Editing a nanobody against a DinB family protein

The target was a DinB family protein from Actinomycetes: MLARDDVAVRPAPAVWSPLEYACHVRDVFVVFADRATLMLTEDGPRFADWDQDAAAIAGRYWEQDPHRVAEELAEQGSHLSAVFAAVPPQSWARTGLRSNGSSFTVDSLGRYLLHDVVHHVADVSG

The starting nanobody, numbered sequentially along its chain, was: DVQLQESGGGLVQAGGSLRLSCAASGSISRLYTVGWWRQAPGKEREFVARILLSGEISLADSVKGRFTISIDSAENTLALQMNRLKPEDTAVYYCFAYRSGQYWGQGTQVTVSS

Folding the sequences together gives this model.
Amino acid sequence: MLARDDVAVRPAPAVWSPLEYACHVRDVFVVFADRATLMLTEDGPRFADWDQDAAAIAGRYWEQDPHRVAEELAEQGSHLSAVFAAVPPQSWARTGLRSNGSSFTVDSLGRYLLHDVVHHVADVSG
Amino acid sequence: DVQLQESGGGLVQAGGSLRLSCAASGSISRLYTVGWWRQAPGKEREFVARILLSGEISLADSVKGRFTISIDSAENTLALQMNRLKPEDTAVYYCFAYRSGQYWGQGTQVTVSS
């Protein structure tokens, strides 16, 4: 996918290119690794909303090197996987708070991540 | 397994500055979070500052504006710059790291005299 000549080309003005989606997924991995880490090391952390559109603009996703992004995506995916693989059985129920005060667990965070990644892979593979 | 070693503690007058350093046995850039906690006599260990894998920094409200946390990747150290110190900052300061478990240094004493 990232080896294609048109990876930075948006299919429509409001639709991310394969490169932009890859940058997004890489950064989702980082955000979720941070959240899981805080839930495992602190009691009831509160998380600010993550604005994916603002992050894409601030990070200038359309200008990033596709080869570099592919390496970072693999690295951040591996880090996130390692965080969840190391969760002790008693810690899956540890909680965190969304900005609106609703709670989630390490377990529900992991399940949400899995669902979100599957959707992004389908979008860029299409 | 990560070994952490603090340095830079000591006695300082109120209003003074101190810089703590923490050396790590493995690459500090591969830790999921690194930070500083402190414990005053008769009190529970309390959060001071941390840096996440993303580079996101957080400080306790009691030290915001006075303390700065940073990583020196070339020296493989975590630092805590403490300015405008107060007697209530007196504590043992512990370097903390997380990756596949929690890792703590032995602590360094900071004493702020009036």
């Amino acid at each position: 996918m990232l080896a294609r000549d048109d990876v930075a080309v948006r299919p429509a003005p409001a639709v991310w290119s394969p490169l932009e989606y890859a940058c997004h997924v890489r950064d989702v991995f980082v955000v979720f690794a941070d959240r899981a880490t805080l839930m495992l090391t602190e009691d009831g952390p509160r998380f600010a909303d993550w604005d994916q559109d603002a992050a894409a603009i601030a990070g200038r996703y359309w200008e990033q090197d596709p080869h570099r992004v592919a390496e970072e995506l693999a690295e951040q995916g591996s880090h996130l996987s390692a965080v969840f693989a190391a969760v002790p059985p008693q810690s899956w129920a540890r909680t965190g708070l969304r900005s609106n005060g609703s709670s989630f667990t390490v377990d529900s965070l992991g399940r949400y991540l899995l669902h979100d990644v599957v959707h992004h892979v389908a979008d860029v593979s299409g | 397994d990560v070994q952490l070693q603090e340095s830079g503690g000591g006695l300082v007058q109120a209003g003074g500055s101190l810089r703590l350093s923490c050396a790590a046995s493995g690459s500090i850039s591969r830790l999921y979070t690194v930070g500083w906690w402190r414990q005053a006599p008769g009190k529970e260990r309390e959060f001071v500052a941390r840096i996440l894998l993303s580079g996101e920094i957080s400080l306790a409200d009691s030290v915001k504006g006075r303390f700065t946390i940073s990583i020196d990747s070339a020296e493989n150290t975590l630092a805590l710059q403490m300015n405008r110190l107060k007697p209530e900052d007196t504590a043992v300061y512990y370097c903390f790291a997380y990756r596949s478990g929690q890792y703590w240094g032995q602590g360094t004493q900071v004493t702020v005299s009036s």

All structures and outcomes here were computed, and none was checked by experiment.

The first mutant changed binder Tyr32, which lay in CDR1 against target Thr37, His79 and Val83, to Ile. Taken on its own, the edit was predicted to disfavor binding strongly. No reliable pose emerged, suggesting that a short, branched side chain could not replace the broad aromatic ring.

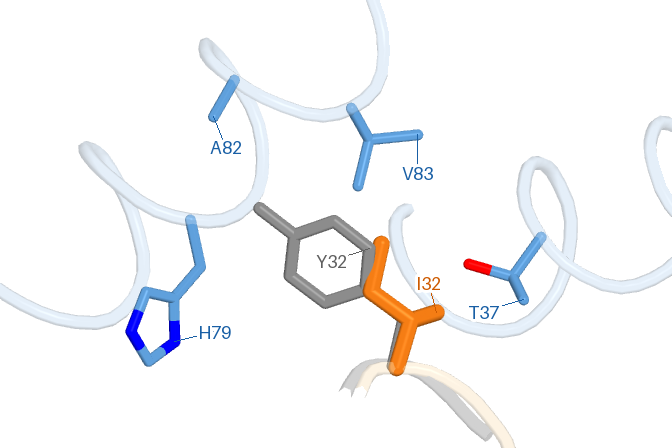
Tyr32 to Ile is overlaid on the earlier pose, with the old side chain gray, the new one orange, and target Thr37, His79, Ala82 and Val83 blue. These views use one predicted model apiece and draw its polar contacts as dashes; the text follows the consensus of the predictions, so the two can differ.

The next mutant combined Thr33 to Glu in CDR1 with Arg50 to Met in CDR2. Thr33 had touched target Thr37, while Arg50 had rested on target Leu38 and formed a salt bridge with Glu42. With these edits, predicted binding was greatly diminished. The binder's placement became uncertain, possibly because neutral methionine cannot form that bridge, though Glu33 may also have contributed.

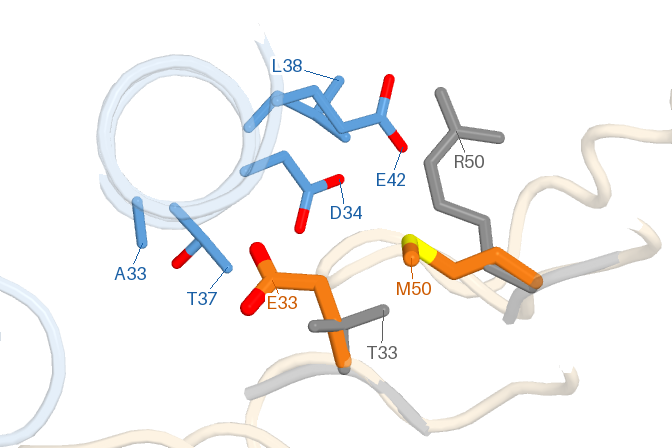
Thr33 to Glu and Arg50 to Met are overlaid near target Thr37, Leu38 and Glu42.

Leu52 to Val shortened a CDR2 side chain that had contacted target Asp34 and Leu38. This amounted to a large downgrade in predicted binding. The complex could not be modelled reliably, perhaps because valine lacked leucine's reach.

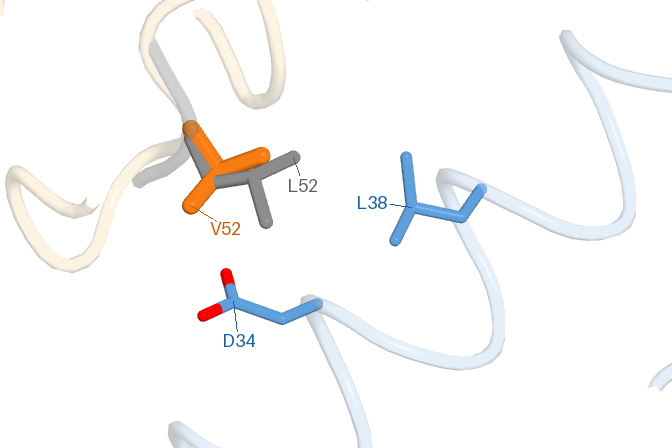
Leu52 to Val is overlaid near target Asp34 and Leu38.

Glu56 to Asp altered a CDR2 residue whose negative charge sat near that of target Asp34. The resulting binder was predicted to grip about as firmly as the incumbent, the best design so far, which stayed in place. Asp56 made no consistent contact, so any relief from repulsion apparently mattered little.

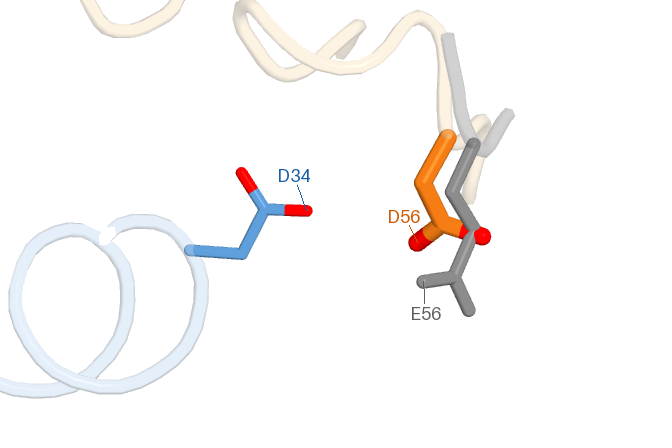
Glu56 to Asp is shown beside target Asp34.

In CDR3, Tyr98 to Trp came with Gln102 to Asp. Tyr98 had covered target Thr37, Leu40 and Thr41, and Gln102 had grazed the latter two. Swapping these in left a much weaker predicted binder, with no dependable pose. Either the bulkier ring or the added charge could have been responsible.

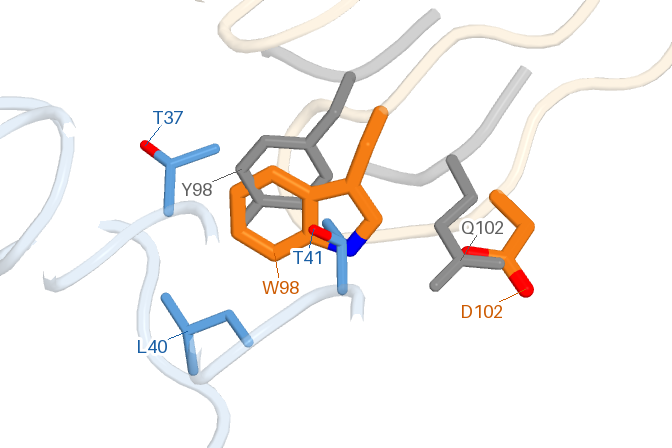
Tyr98 to Trp and Gln102 to Asp are shown with target Thr37, Leu40 and Thr41.

Another mutant paired Tyr32 to Phe with Gln102 to Pro, changing the ring against target Thr37, His79 and Val83 and the residue skimming Leu40 and Thr41. The computed expectation was that the pair strengthened binding, and this mutant became the incumbent. Phe32 met target Thr37, Ala82 and Val83, while Pro102 had no lasting contact. A ring without a hydroxyl may have suited that largely nonpolar patch, but neither edit was tested alone.

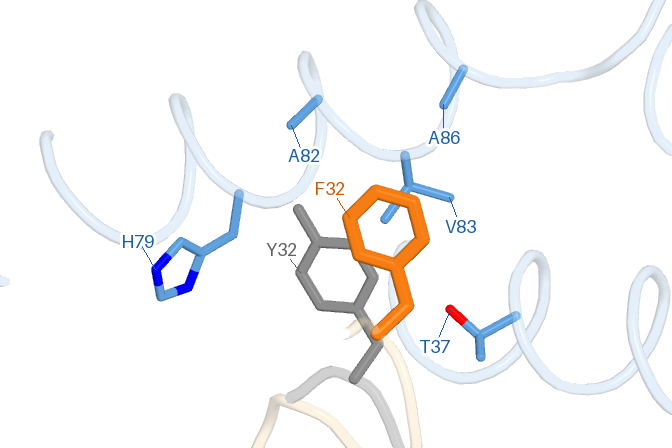
Tyr32 to Phe is shown with target Thr37, His79, Ala82 and Val83.

Arg50 to His and Leu53 to Ile followed in CDR2, where Arg50 had engaged target Leu38 and Glu42, and Leu53 had leaned on His79. Taken together, they were predicted to disfavor binding strongly. No clear pose resulted. Histidine, shorter and mostly uncharged, probably could not sustain the salt bridge, although isoleucine's different branching might also have mattered.

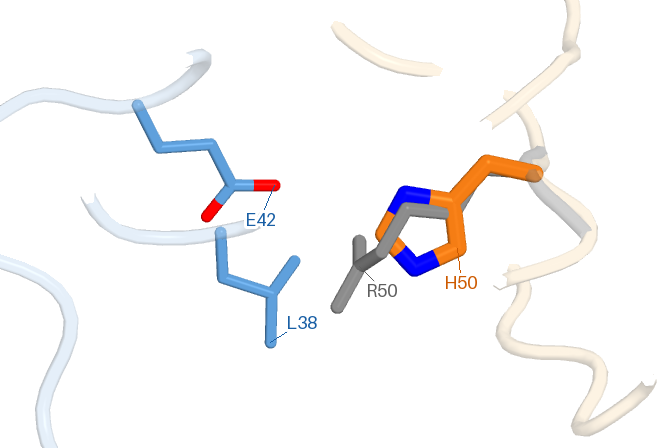
Arg50 to His is overlaid near target Leu38 and Glu42.

Thr33 to Pro replaced a CDR1 residue resting on target Thr37. In its presence, predicted binding was enhanced, and the edit was carried forward. Pro33 only brushed target Thr37 and Thr41, but other contacts shifted. Binder Arg50 added packing against target Glu42, and binder Leu53 reached Val30 and made a backbone hydrogen bond to Asp34. Meanwhile, binder Phe32 lost its packing on Thr37, Ala82 and Val83. Proline restricts the backbone, so it may have reshaped CDR1 in a way that seated CDR2 better.

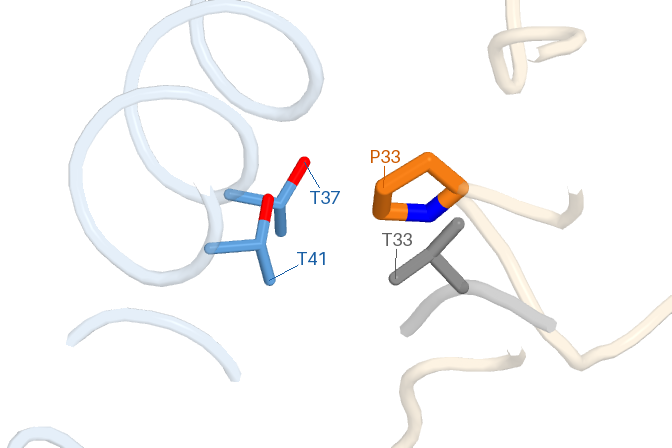
Thr33 to Pro is shown with target Thr37 and Thr41.

Leu52 to Phe was then combined with Ser100 to Ala in CDR3. Leu52 had lain against target Asp34 and Leu38, and Ser100 had just reached Ala86. The pair was a large downgrade in modelled binding and gave no trustworthy pose. Alongside the valine result, this hinted at a site sized for leucine, though Ala100 could not be ruled out.

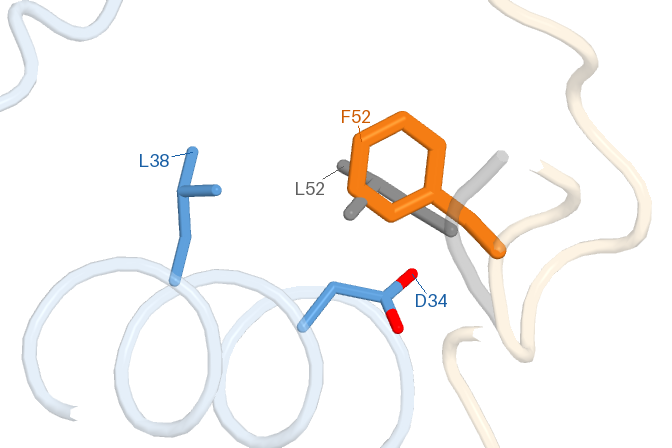
Leu52 to Phe is shown with target Asp34 and Leu38.

Pro33 to Ser came with Ser54 to Gly in CDR2. Pro33 had lightly touched target Thr37 and Thr41, while Ser54 had hydrogen-bonded to target Asp34 through both backbone and side chain. This binder was predicted to grip less firmly than the incumbent. It adopted a different pose, with Ser33 making no stable contact and Gly54 grazing target Asp51, Ala54 and Ala55. Looser loops and the missing hydroxyl at 54 may have let it shift.

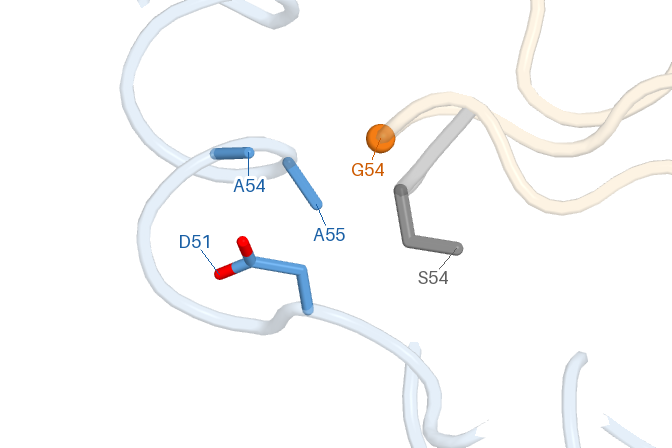
Ser54 to Gly is shown near target Asp51, Ala54 and Ala55, with the old binder overlaid on the new pose.

Arg50 to Gln and Ser54 to Ile changed the binder's partner for target Leu38 and Glu42 and its hydrogen-bonding partner for Asp34. Swapping them in left a far weaker predicted binder that could not be placed with confidence. Glutamine lacks the charge and isoleucine the hydroxyl, so either polar anchor may have failed.

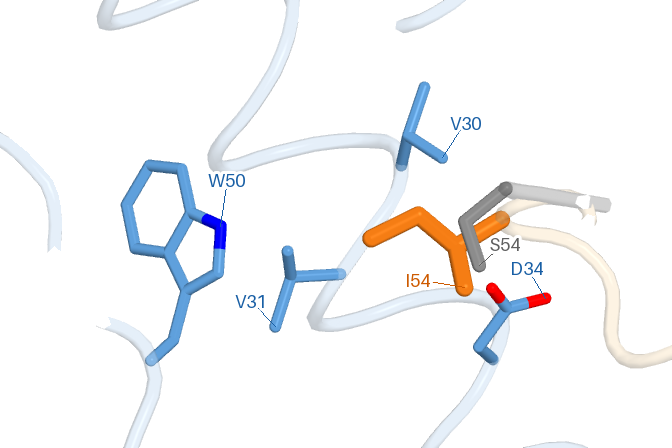
Ser54 to Ile is overlaid near target Val30, Val31, Asp34 and Trp50.

Arg50 to Lys was paired with Phe96 to Asn in CDR3. Arg50 had packed against target Leu38 and its salt-bridge partner Glu42, and Phe96 against Thr41. The expectation from modelling was that these edits greatly weakened binding. Lys50 kept the bridge but lost the packing, Asn96 made no persistent contact, and binder Tyr98 lost its hold on target Leu40. Charge pairing apparently could not compensate for the lost packing.

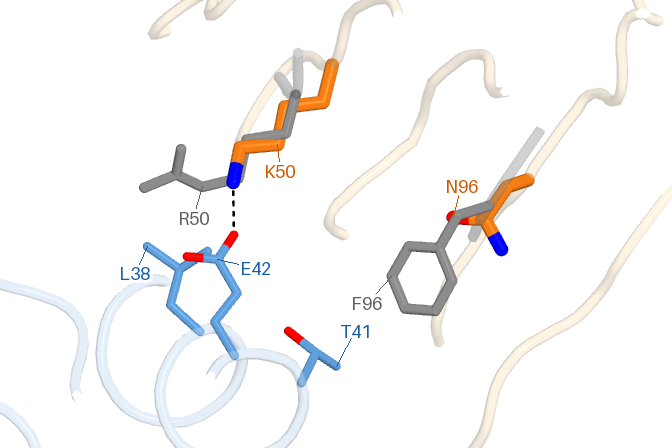
Arg50 to Lys and Phe96 to Asn are shown with target Leu38, Thr41 and Glu42.

Leu53 to Tyr came with Pro102 to Gln, a return to the starting residue. Leu53 had touched target Val30 and made a backbone hydrogen bond to Asp34, whereas Pro102 had no regular partner. Taken together, the edits were predicted to favor binding, and both entered the incumbent. Tyr53 kept leucine's contacts, added packing on target Gln76 and His79, and hydrogen-bonded to Gln76. Gln102 again grazed target Leu40 and Thr41, and binder Glu56 came near the like-charged Asp34. Tyrosine's longer reach and polar tip offered a plausible explanation, although its effect was not isolated.

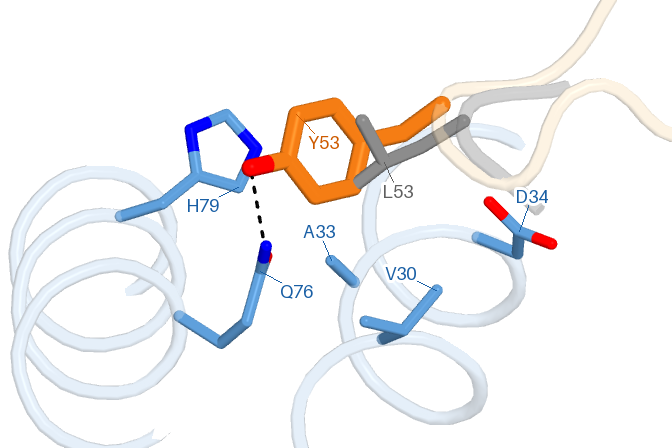
Leu53 to Tyr is shown with target Val30, Asp34, Gln76 and His79.

Arg50 to Lys returned alongside Tyr98 to Thr. Arg50 had engaged target Leu38 and Glu42, and Tyr98 had spanned Thr37, Leu40 and Thr41. With both edits present, predicted binding was sharply diminished. Lys50 retained only the salt bridge, Thr98 scarcely reached target Thr41, and binder Phe96 lost its packing there. The two CDR3 rings may have supported each other, though both mutants suggesting this also carried Lys50.

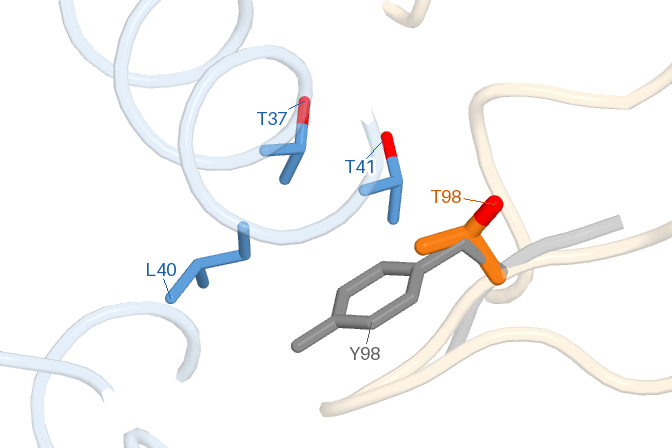
Tyr98 to Thr is shown with target Thr37, Leu40 and Thr41.

Gln102 to Thr altered the binder's glancing contact with target Leu40 and Thr41. It was a roughly neutral edit for predicted binding and was not kept. Thr102 brushed only Thr41, consistent with a peripheral position.

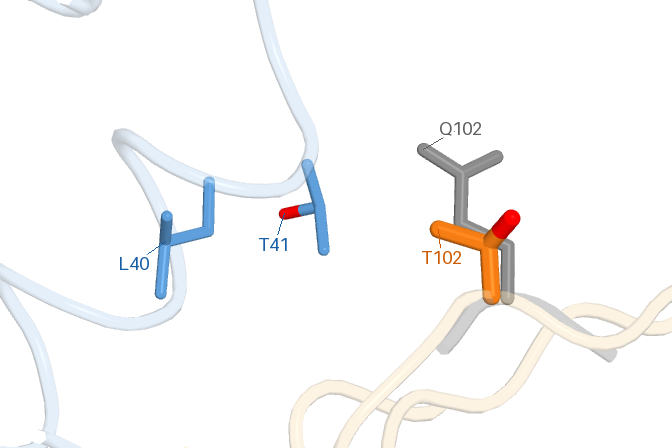
Gln102 to Thr is shown with target Leu40 and Thr41.

Arg50 to Trp replaced the side chain lying on target Leu38 and pairing with Glu42. This binder was predicted to grip far less firmly than the incumbent. No convincing pose emerged, probably because a rigid, neutral ring could not supply arginine's flexible reach and charge.

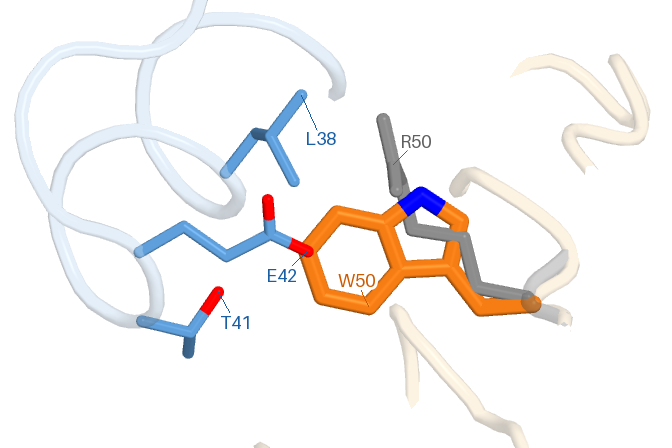
Arg50 to Trp is overlaid near target Leu38, Thr41 and Glu42.

The best design overall carried Tyr32 to Phe, Thr33 to Pro and Leu53 to Tyr. It had a confidently modelled interface and was predicted to bind far better than the starting nanobody.

Its sequence was: DVQLQESGGGLVQAGGSLRLSCAASGSISRLFPVGWWRQAPGKEREFVARILYSGEISLADSVKGRFTISIDSAENTLALQMNRLKPEDTAVYYCFAYRSGQYWGQGTQVTVSS

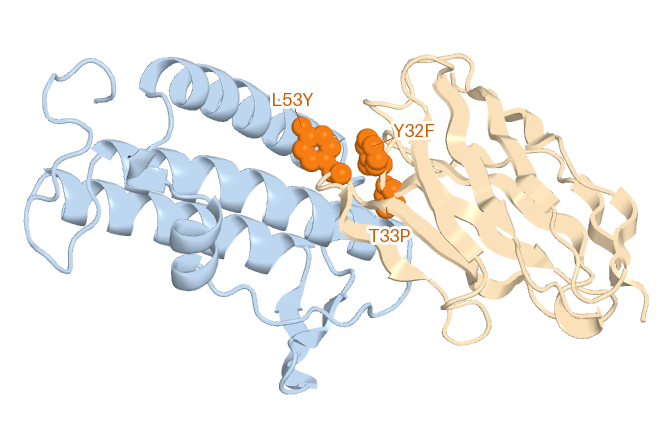
The final complex is shown with the target pale blue, the binder pale orange and the changed side chains as orange spheres.

For this target, the predictions favored a binder with arginine at 50, combining a salt bridge to target Glu42 with packing on Leu38. Around target Asp34, they favored leucine at 52 and a small hydrogen-bonding serine at 54, with tyrosine at 53 extending to Val30, Gln76 and His79. Binder Phe96 and Tyr98 supplied aromatic cover for the target helix bearing Thr37, Leu40 and Thr41. In CDR1, proline was favored at 33 and a ring at 32, although that ring's direct packing did not persist. The preferences at 53, 54, 96 and 98 rested on paired edits and were therefore less certain. Positions 56 and 102 tolerated modest polar changes. The predictions argued against replacing Arg50, resizing Leu52, removing the Ser54 hydroxyl or disturbing the CDR3 rings.